# Reshaping a minibinder against a helical backbone metal receptor

The starting design is an 85-residue minibinder with an N-terminal loop and two helices, set against a helical backbone metal receptor from Enterobacterales.

Target sequence: MKSFLNIAPHRSIWLAFSFLLYGFLYSFLYGFSAPLYAAASRVISLAPSTTELAYAAGLGDQLIAVSAYSDYPEAAKNLEQVADWQGINVERIIALKPDLILAWRGGNPQRPLEQLAALGIPIFYSDVKKVEDVAAELERLADYSPSPD

Starting binder: PRRRFPYGNGPLGRFDEEDLREFVAFHAYFNAFRLLLIEAEFLRSGDFSAAARRRLRRELRRATRRFVRDFRRRLRALLRAAAAS

Co-folded model of the target and the binder:
Amino acid sequence: MKSFLNIAPHRSIWLAFSFLLYGFLYSFLYGFSAPLYAAASRVISLAPSTTELAYAAGLGDQLIAVSAYSDYPEAAKNLEQVADWQGINVERIIALKPDLILAWRGGNPQRPLEQLAALGIPIFYSDVKKVEDVAAELERLADYSPSPD
Amino acid sequence: PRRRFPYGNGPLGRFDEEDLREFVAFHAYFNAFRLLLIEAEFLRSGDFSAAARRRLRRELRRATRRFVRDFRRRLRALLRAAAAS
């Protein structure tokens, strides 16, 4: 029986390549869209400015903790505080299991932020000097909001 | 502990000129950001009439006055806490 020695299965190879290519393209498309799985659900804001920015970008309902002095809007006053002008409470932040941290690049201490980033927690860095920066950051941050604007 | 969050120096509660500078810088940035956010929202509104510009100026002045009042209150509270430690 010589069919066992036939090593030219042309149609089977073609179908397998087509399936692999289709599966690769499918994974690439869905994988690419999955990083746009940007809607955050557990957001921590480490400065009063980033708290206000979060609400303005439509992330207010996703905030689970804020900094001290986060007094606008009024709803922010009721949230747990995990930062102040001297630093951030890394241990508490990790325990809260955030999926996004909003940080003030010029004011929050860099070493604790590096520690949080090393754990794989996404960090949005705010660095505002002029009104155009606020507008740009609102646009970038809105990508994490479940609310269309 | 002398603070709600134990971020700073240990239980001796030192509060020096650098701590005061950091506190001032923190609140100065925070105030500037709020004014920029108010302006950004005005620009986004698309209403640049003279009436809207007058409302913007009033809102900026009100925000500045509130900031100065609240900052003075917070600074006094901080200095009292530092003196008691």

The binder's first helix makes most of the contact. Its Asp19, Glu22, Phe23 and Phe26 gather around target Trp85, its middle crosses target Pro48 and Ser49, and its far end rests on target Val131 and Val134. Binder Tyr7 lies along the target loop around Gly87, while binder Arg34 and Arg74 form salt bridges with target Asp71.

All structures and binding outcomes here are computed rather than measured. Each mutant is built from and compared with the best design so far, the incumbent, and mutations are always in the binder.

## Mutant 1

With Phe26 to Tyr and Thr64 to Asp, affinity is estimated to be far lower than the incumbent's. Phe26 nestles among target Pro48, Tyr69, Trp85 and Trp104, while Thr64, in the second helix, has no lasting contact. The mutant cannot be placed reliably, so contacts cannot tell us which mutation is responsible.

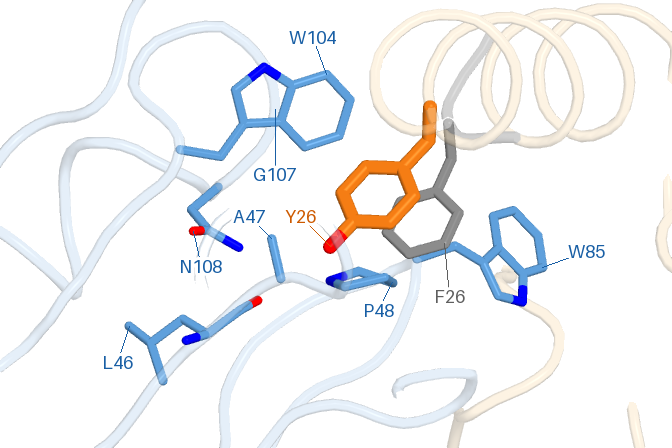
Phe26 to Tyr, overlaid on the earlier pose near target Pro48, Trp85 and Trp104, with the old side chain gray, the new one orange and target residues blue. Dashes in these pictures mark polar contacts in a single prediction; the description keeps to bonds found in a majority of the models.

## Mutant 2

The predicted interaction suffers greatly with Tyr7 to Phe and Phe26 to Tyr. One mutation removes a hydroxyl beside the target's Ala83 to Asn89 loop, and the other adds one among its aromatic residues. Again there is no dependable pose. Tyr26 is common to both mutants so far, but is isolated in neither.

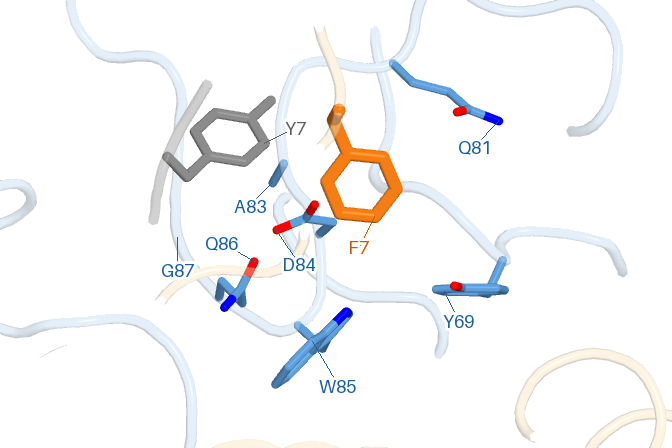
Tyr7 to Phe, overlaid on the earlier pose near target Ala83, Asp84 and Gly87.

## Mutant 3

Asp19 to Asn with Ala25 to Ser presumably makes the binder inferior to the incumbent. Asp19 lies against target Trp85, whereas the uncharged Asn only grazes it and Gln86. Ser25 gives up alanine's faint touch on target Trp104. Looser packing around these tryptophans may explain the drop.

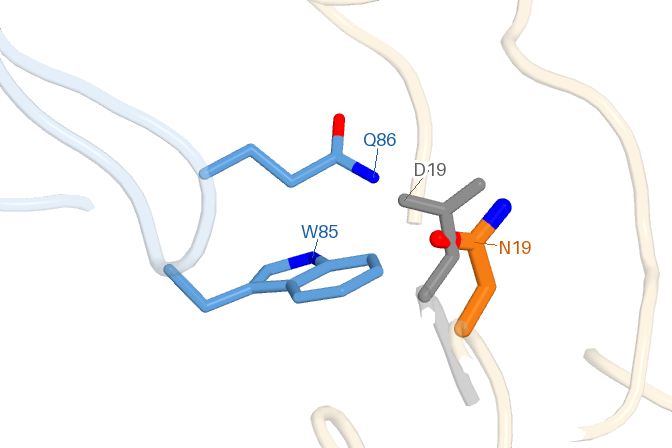
Asp19 to Asn beside target Trp85 and Gln86.

## Mutant 4

The modelled effect of Arg4 to Gln and Asp70 to Ser on binding is strongly negative. Arg4, in the loop, has no stable contact, and Asp70 sits near the like-charged target Asp71. Removing that charge sounds helpful, yet the mutant finds no reliable pose, and the old contacts do not explain why.

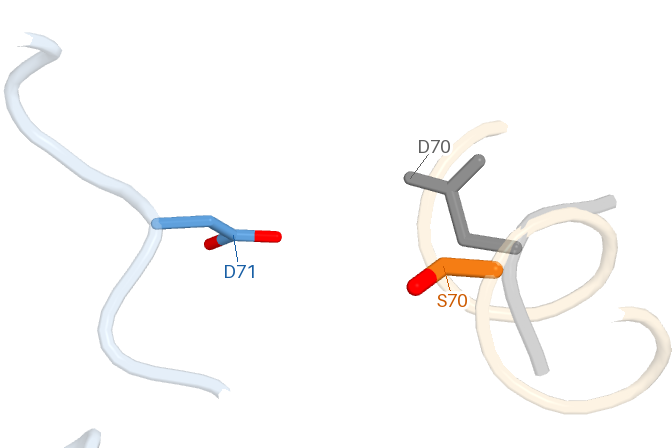
Asp70 to Ser, overlaid on the earlier pose near target Asp71.

## Mutant 5

With Arg3 to His and Phe23 to Tyr, estimated affinity falls far below the incumbent's. Arg3 hydrogen-bonds to target Gln86, and Phe23 presses against target Trp85. The shorter histidine or the added hydroxyl could disturb this region, but the pose is too uncertain to say.

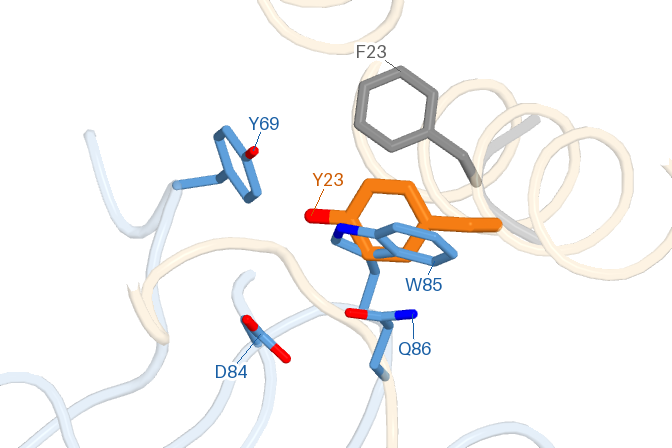
Phe23 to Tyr, overlaid on the earlier pose near target Tyr69 and Trp85.

## Mutant 6

The predicted interaction benefits greatly from Tyr7 to Phe and Phe30 to Asn. Phe30 simply rests on target Pro48. Asn30 keeps that contact and hydrogen-bonds to both the backbone and side chain of target Ser49. Binder Tyr29 also gains packing on Ser49 and a hydrogen bond to the target's Val128 backbone.

Phe7, meanwhile, has no steady hold on the target loop in this pose. A small amide meeting polar partners is therefore the likelier source of the gain, though neither mutation is tested alone. Both are carried forward in the new incumbent.

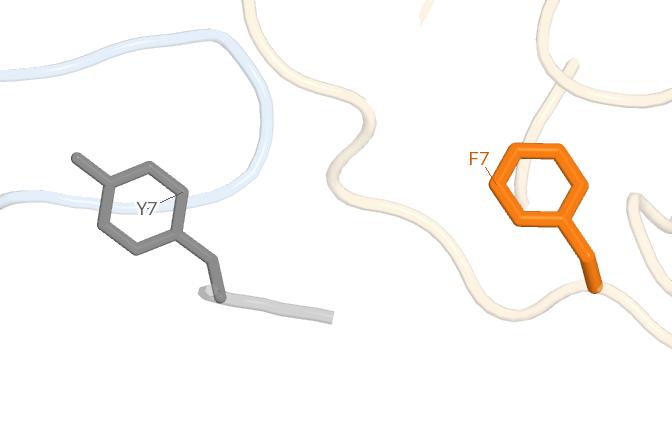
Tyr7 to Phe, with the old binder overlaid on the new pose and no target residue near enough to draw.

## Mutant 7

Tyr29 to His with Glu39 to Lys presumably leaves binding on par with the incumbent. His29 stays against target Trp104 and trades the bond to Val128 for hydrogen bonds to target Ser49 and Trp104, perhaps an even exchange. Lys39 only brushes target Val131, where glutamate packs.

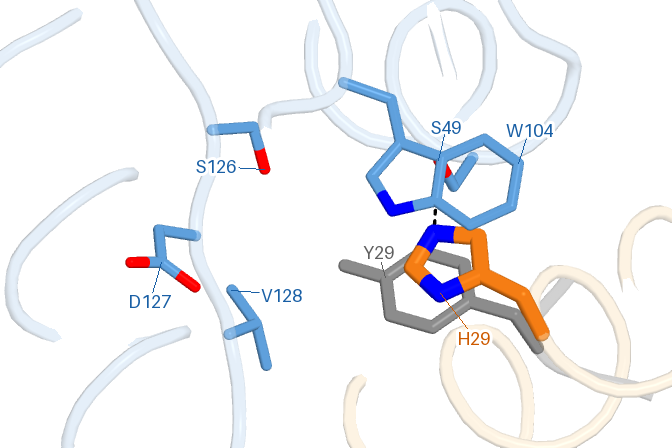
Tyr29 to His among target Ser49, Trp104 and Val128.

## Mutant 8

The computed effect of Arg4 to Asn and Phe26 to Val is strongly negative. Of the target pocket formed by Pro48, Tyr69, Asp84, Trp85 and Trp104, Val26 reaches only Trp104, and binder Phe23 slips off Trp85. Asn4 also loses the backbone hydrogen bond that the incumbent's Arg4 makes to target Gln86. Valine is probably too small for a space that suits a ring.

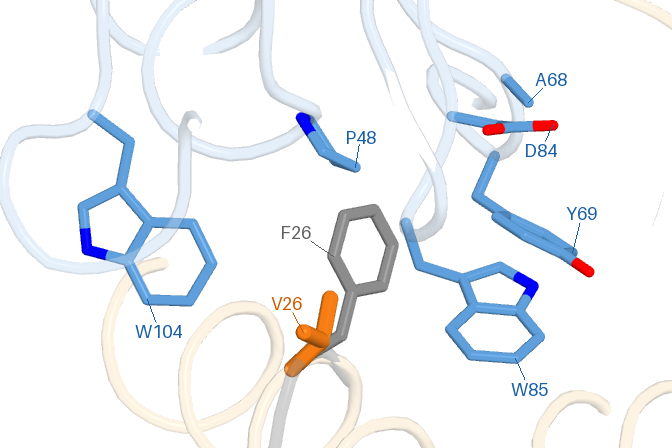
Phe26 to Val among target Pro48, Tyr69, Trp85 and Trp104.

## Mutant 9

With Phe23 to Trp and Leu36 to Ile, affinity is estimated to be much lower than the incumbent's. Trp23 still meets target Trp85. Ile36 keeps target Val131 but loses Lys130, and binder Leu43 leaves Val131. Added bulk or altered branching may shift the helix, but binder Phe15 and Phe33 gain packing, so the contacts explain little of so large a drop.

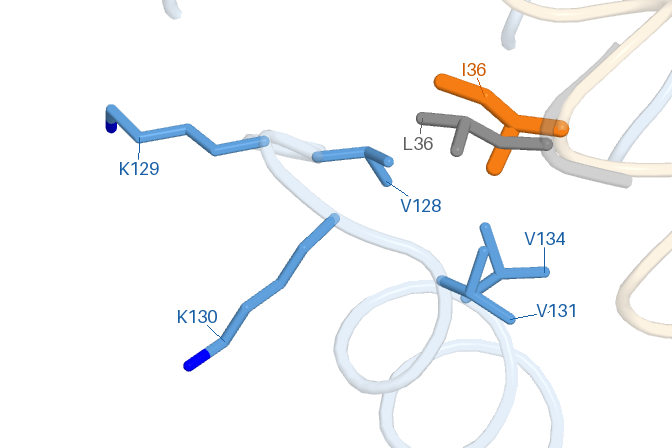
Leu36 to Ile near target Lys130 and Val131.

## Mutant 10

The modelled interaction suffers badly with Asp19 to Asn and Phe23 to Lys. Asn19 leaves target Trp85 and merely skims Gln86. Lys23 still touches Trp85, but a flexible, charged chain is probably a poor substitute for a flat ring. Binder Tyr29 also loses its hold on target Ser49 and Val128.

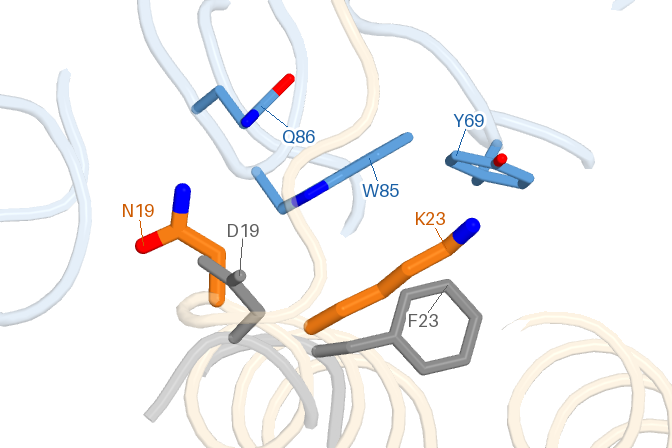
Phe23 to Lys and Asp19 to Asn near target Tyr69, Trp85 and Gln86.

## Mutant 11

Phe26 to Tyr with Leu78 to Val presumably makes the binder superior to the incumbent. Tyr26 keeps all of phenylalanine's pocket partners. In the second helix, the shorter Val78 withdraws almost entirely from target Trp85, while binder Phe15 settles against it, perhaps using the freed room. Binder Tyr29 loses its packing on target Ser49.

Both mutations pass into the new incumbent, and their contributions cannot be separated. Recall that Tyr26 appears in mutants 1 and 2, so its effect may depend on the rest of the binder.

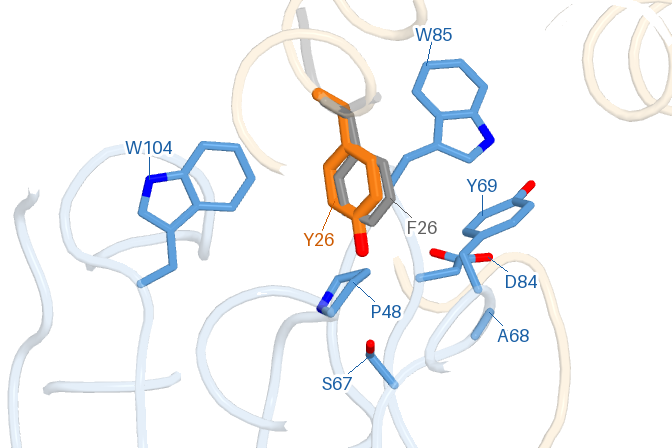
Phe26 to Tyr among target Pro48, Tyr69, Asp84, Trp85 and Trp104.

## Mutant 12

The predicted effect of Glu22 to Gln and Ala40 to Leu is neutral. Gln22 stays on target Trp85 and adds a hydrogen bond to its backbone. Leu40 extends from target Val134 to Val131 and Ala135. The surface apparently has room for leucine, but extra contacts need not bring a gain.

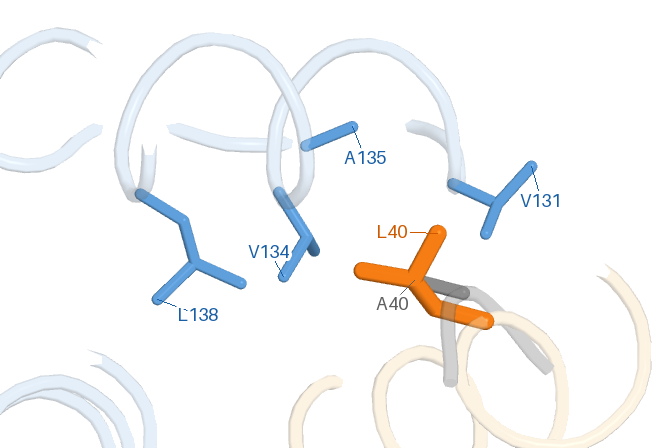
Ala40 to Leu against target Val131, Val134 and Ala135.

## Mutant 13

With Glu22 to Gln and Asn30 to His, estimated affinity stays close to the incumbent's. Gln22 repeats its bond to the target's Trp85 backbone. His30 remains on target Pro48 but hydrogen-bonds to Glu52 instead of Ser49. This suggests that position 30 needs a polar partner more than one particular bond.

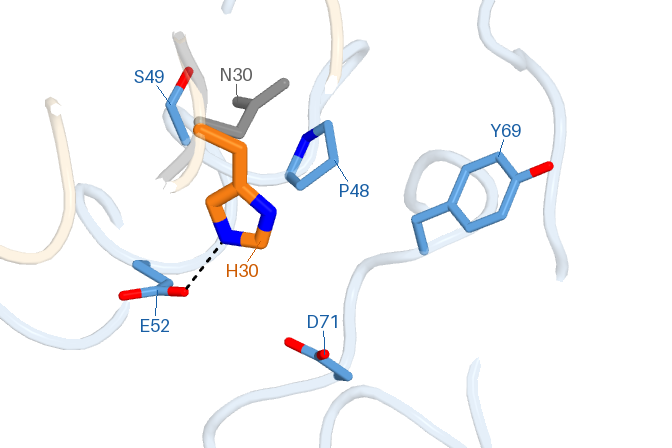
Asn30 to His near target Pro48, Ser49 and Glu52, with the old binder overlaid on the new pose.

## Mutant 14

The computed interaction is essentially unaffected by Ala40 to Leu and Asp70 to Asn. Leu40 again spreads over target Val131, Val134 and Ala135. Asn70 sheds the negative charge beside target Asp71 and makes only glancing contact, hinting that any repulsion there costs little.

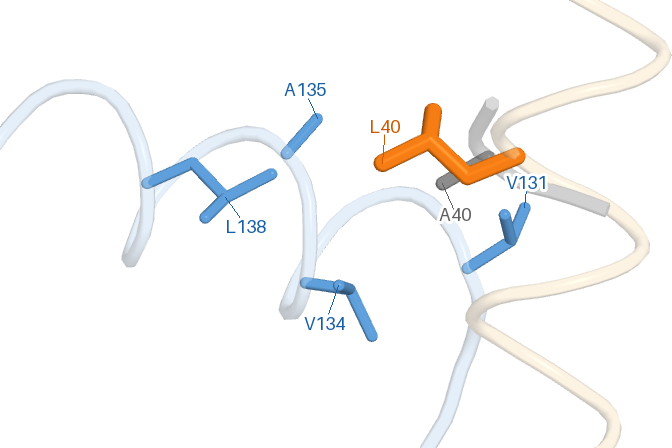
Ala40 to Leu near target Val131, Val134, Ala135 and Leu138.

## Mutant 15

Arg21 to Ala with Asp70 to Asn presumably binds on par with the incumbent. Position 21, in the first helix, has no persistent contact before or after. Asn70 now hydrogen-bonds to target Asp71, but this brings no evident net benefit.

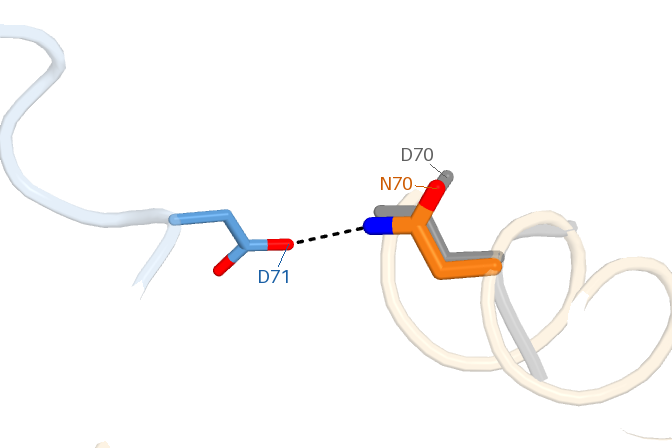
Asp70 to Asn beside target Asp71.

## Mutant 16

The modelled effect of Phe23 to Val and His27 to Val is strongly negative. Val23 still touches target Trp85, but binder Asp19 and Glu22 come away from it, and Val27 loses histidine's contact with target Tyr69. Valine offers less surface than either ring and favors helices poorly, which may loosen this whole stretch.

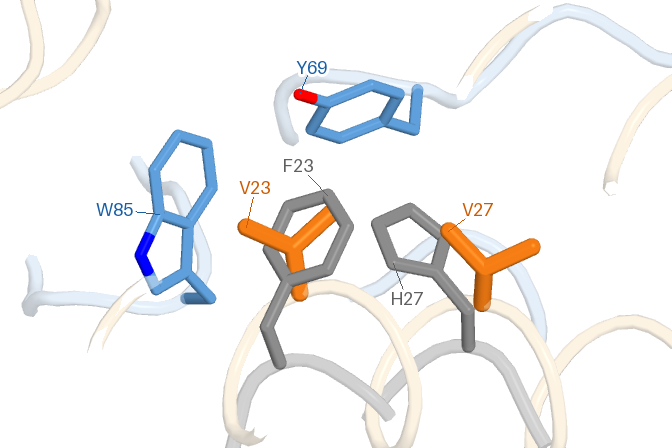
Phe23 to Val and His27 to Val near target Tyr69 and Trp85.

## Mutant 17

With Phe7 to Tyr and Asp19 to Pro, affinity is estimated to be far below the incumbent's. In the incumbent, Phe7 is now seated against target Val82, Ala83, Asp84, Gly87, Ile88 and Asn89, whereas Tyr7 retains only Asn89. Pro19 still meets target Trp85, but binder Tyr26 loses target Tyr69. Since tyrosine fits this loop in the starting design, distortion of the helix by proline is a plausible contributor.

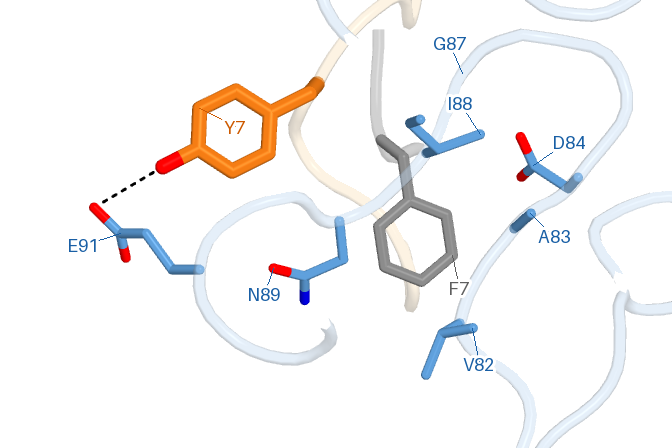
Phe7 to Tyr near target Val82, Ile88 and Asn89.

## Mutant 18

The predicted interaction suffers with Leu36 to Val and Arg44 to Leu. Val36 keeps target Val131 but exchanges Lys130 for Val134. Position 44 stays peripheral, its slight touch moving from target Asp149 to Ala135 and Leu138. Like isoleucine, valine branches near the backbone and misses Lys130, so leucine's shape may matter here.

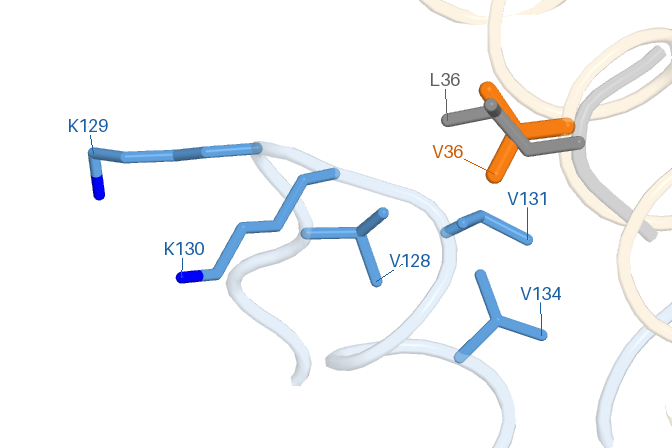
Leu36 to Val near target Lys130, Val131 and Val134.

## The best design

Mutant 11 is the overall best, carrying Tyr7 to Phe, Phe26 to Tyr, Phe30 to Asn and Leu78 to Val. Its interface is confidently modelled, and it is predicted to bind far better than the start.

Final binder: PRRRFPFGNGPLGRFDEEDLREFVAYHAYNNAFRLLLIEAEFLRSGDFSAAARRRLRRELRRATRRFVRDFRRRLRAVLRAAAAS

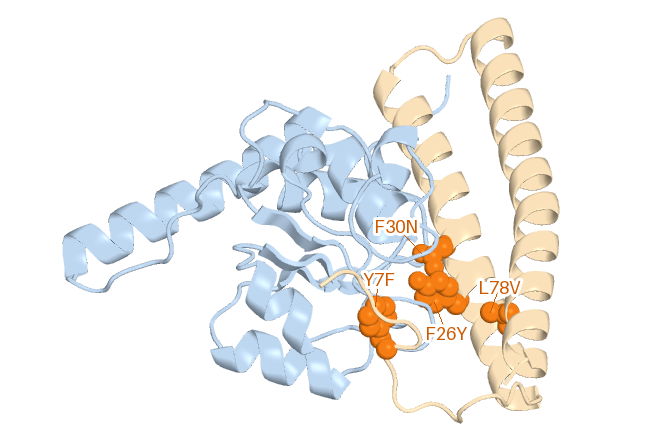
The final complex, with the target pale blue, the binder pale orange and the side chains that differ from the start as orange spheres.

## What this target wants

The predictions favor a helix that brings aromatic rings to target Trp85, Tyr69 and Trp104. That means Phe at binder position 23, Tyr or Phe at 26 depending on context, His at 27, and Tyr or His at 29. Asp19 and Glu or Gln at 22 flank Trp85, supported from the binder's loop by Phe15, with Phe7 lying along the neighboring target residues.

At binder position 30 they favor a hydrogen-bonding side chain, Asn or His, facing target Ser49 and Glu52. Binder Phe33, Leu36, Leu37 and Leu43 supply hydrophobic packing further along, and Arg34 and Arg74 pair with the target's acidic residues, though of these only Leu36 is varied. Positions 21, 39, 40 and 70 appear to have some freedom.

The predictions argue against replacing Asp19 or Phe23, shrinking the rings at 26 and 27, and putting Ile or Val at 36. Because every mutant carries two mutations, these preferences remain inferences from pairs.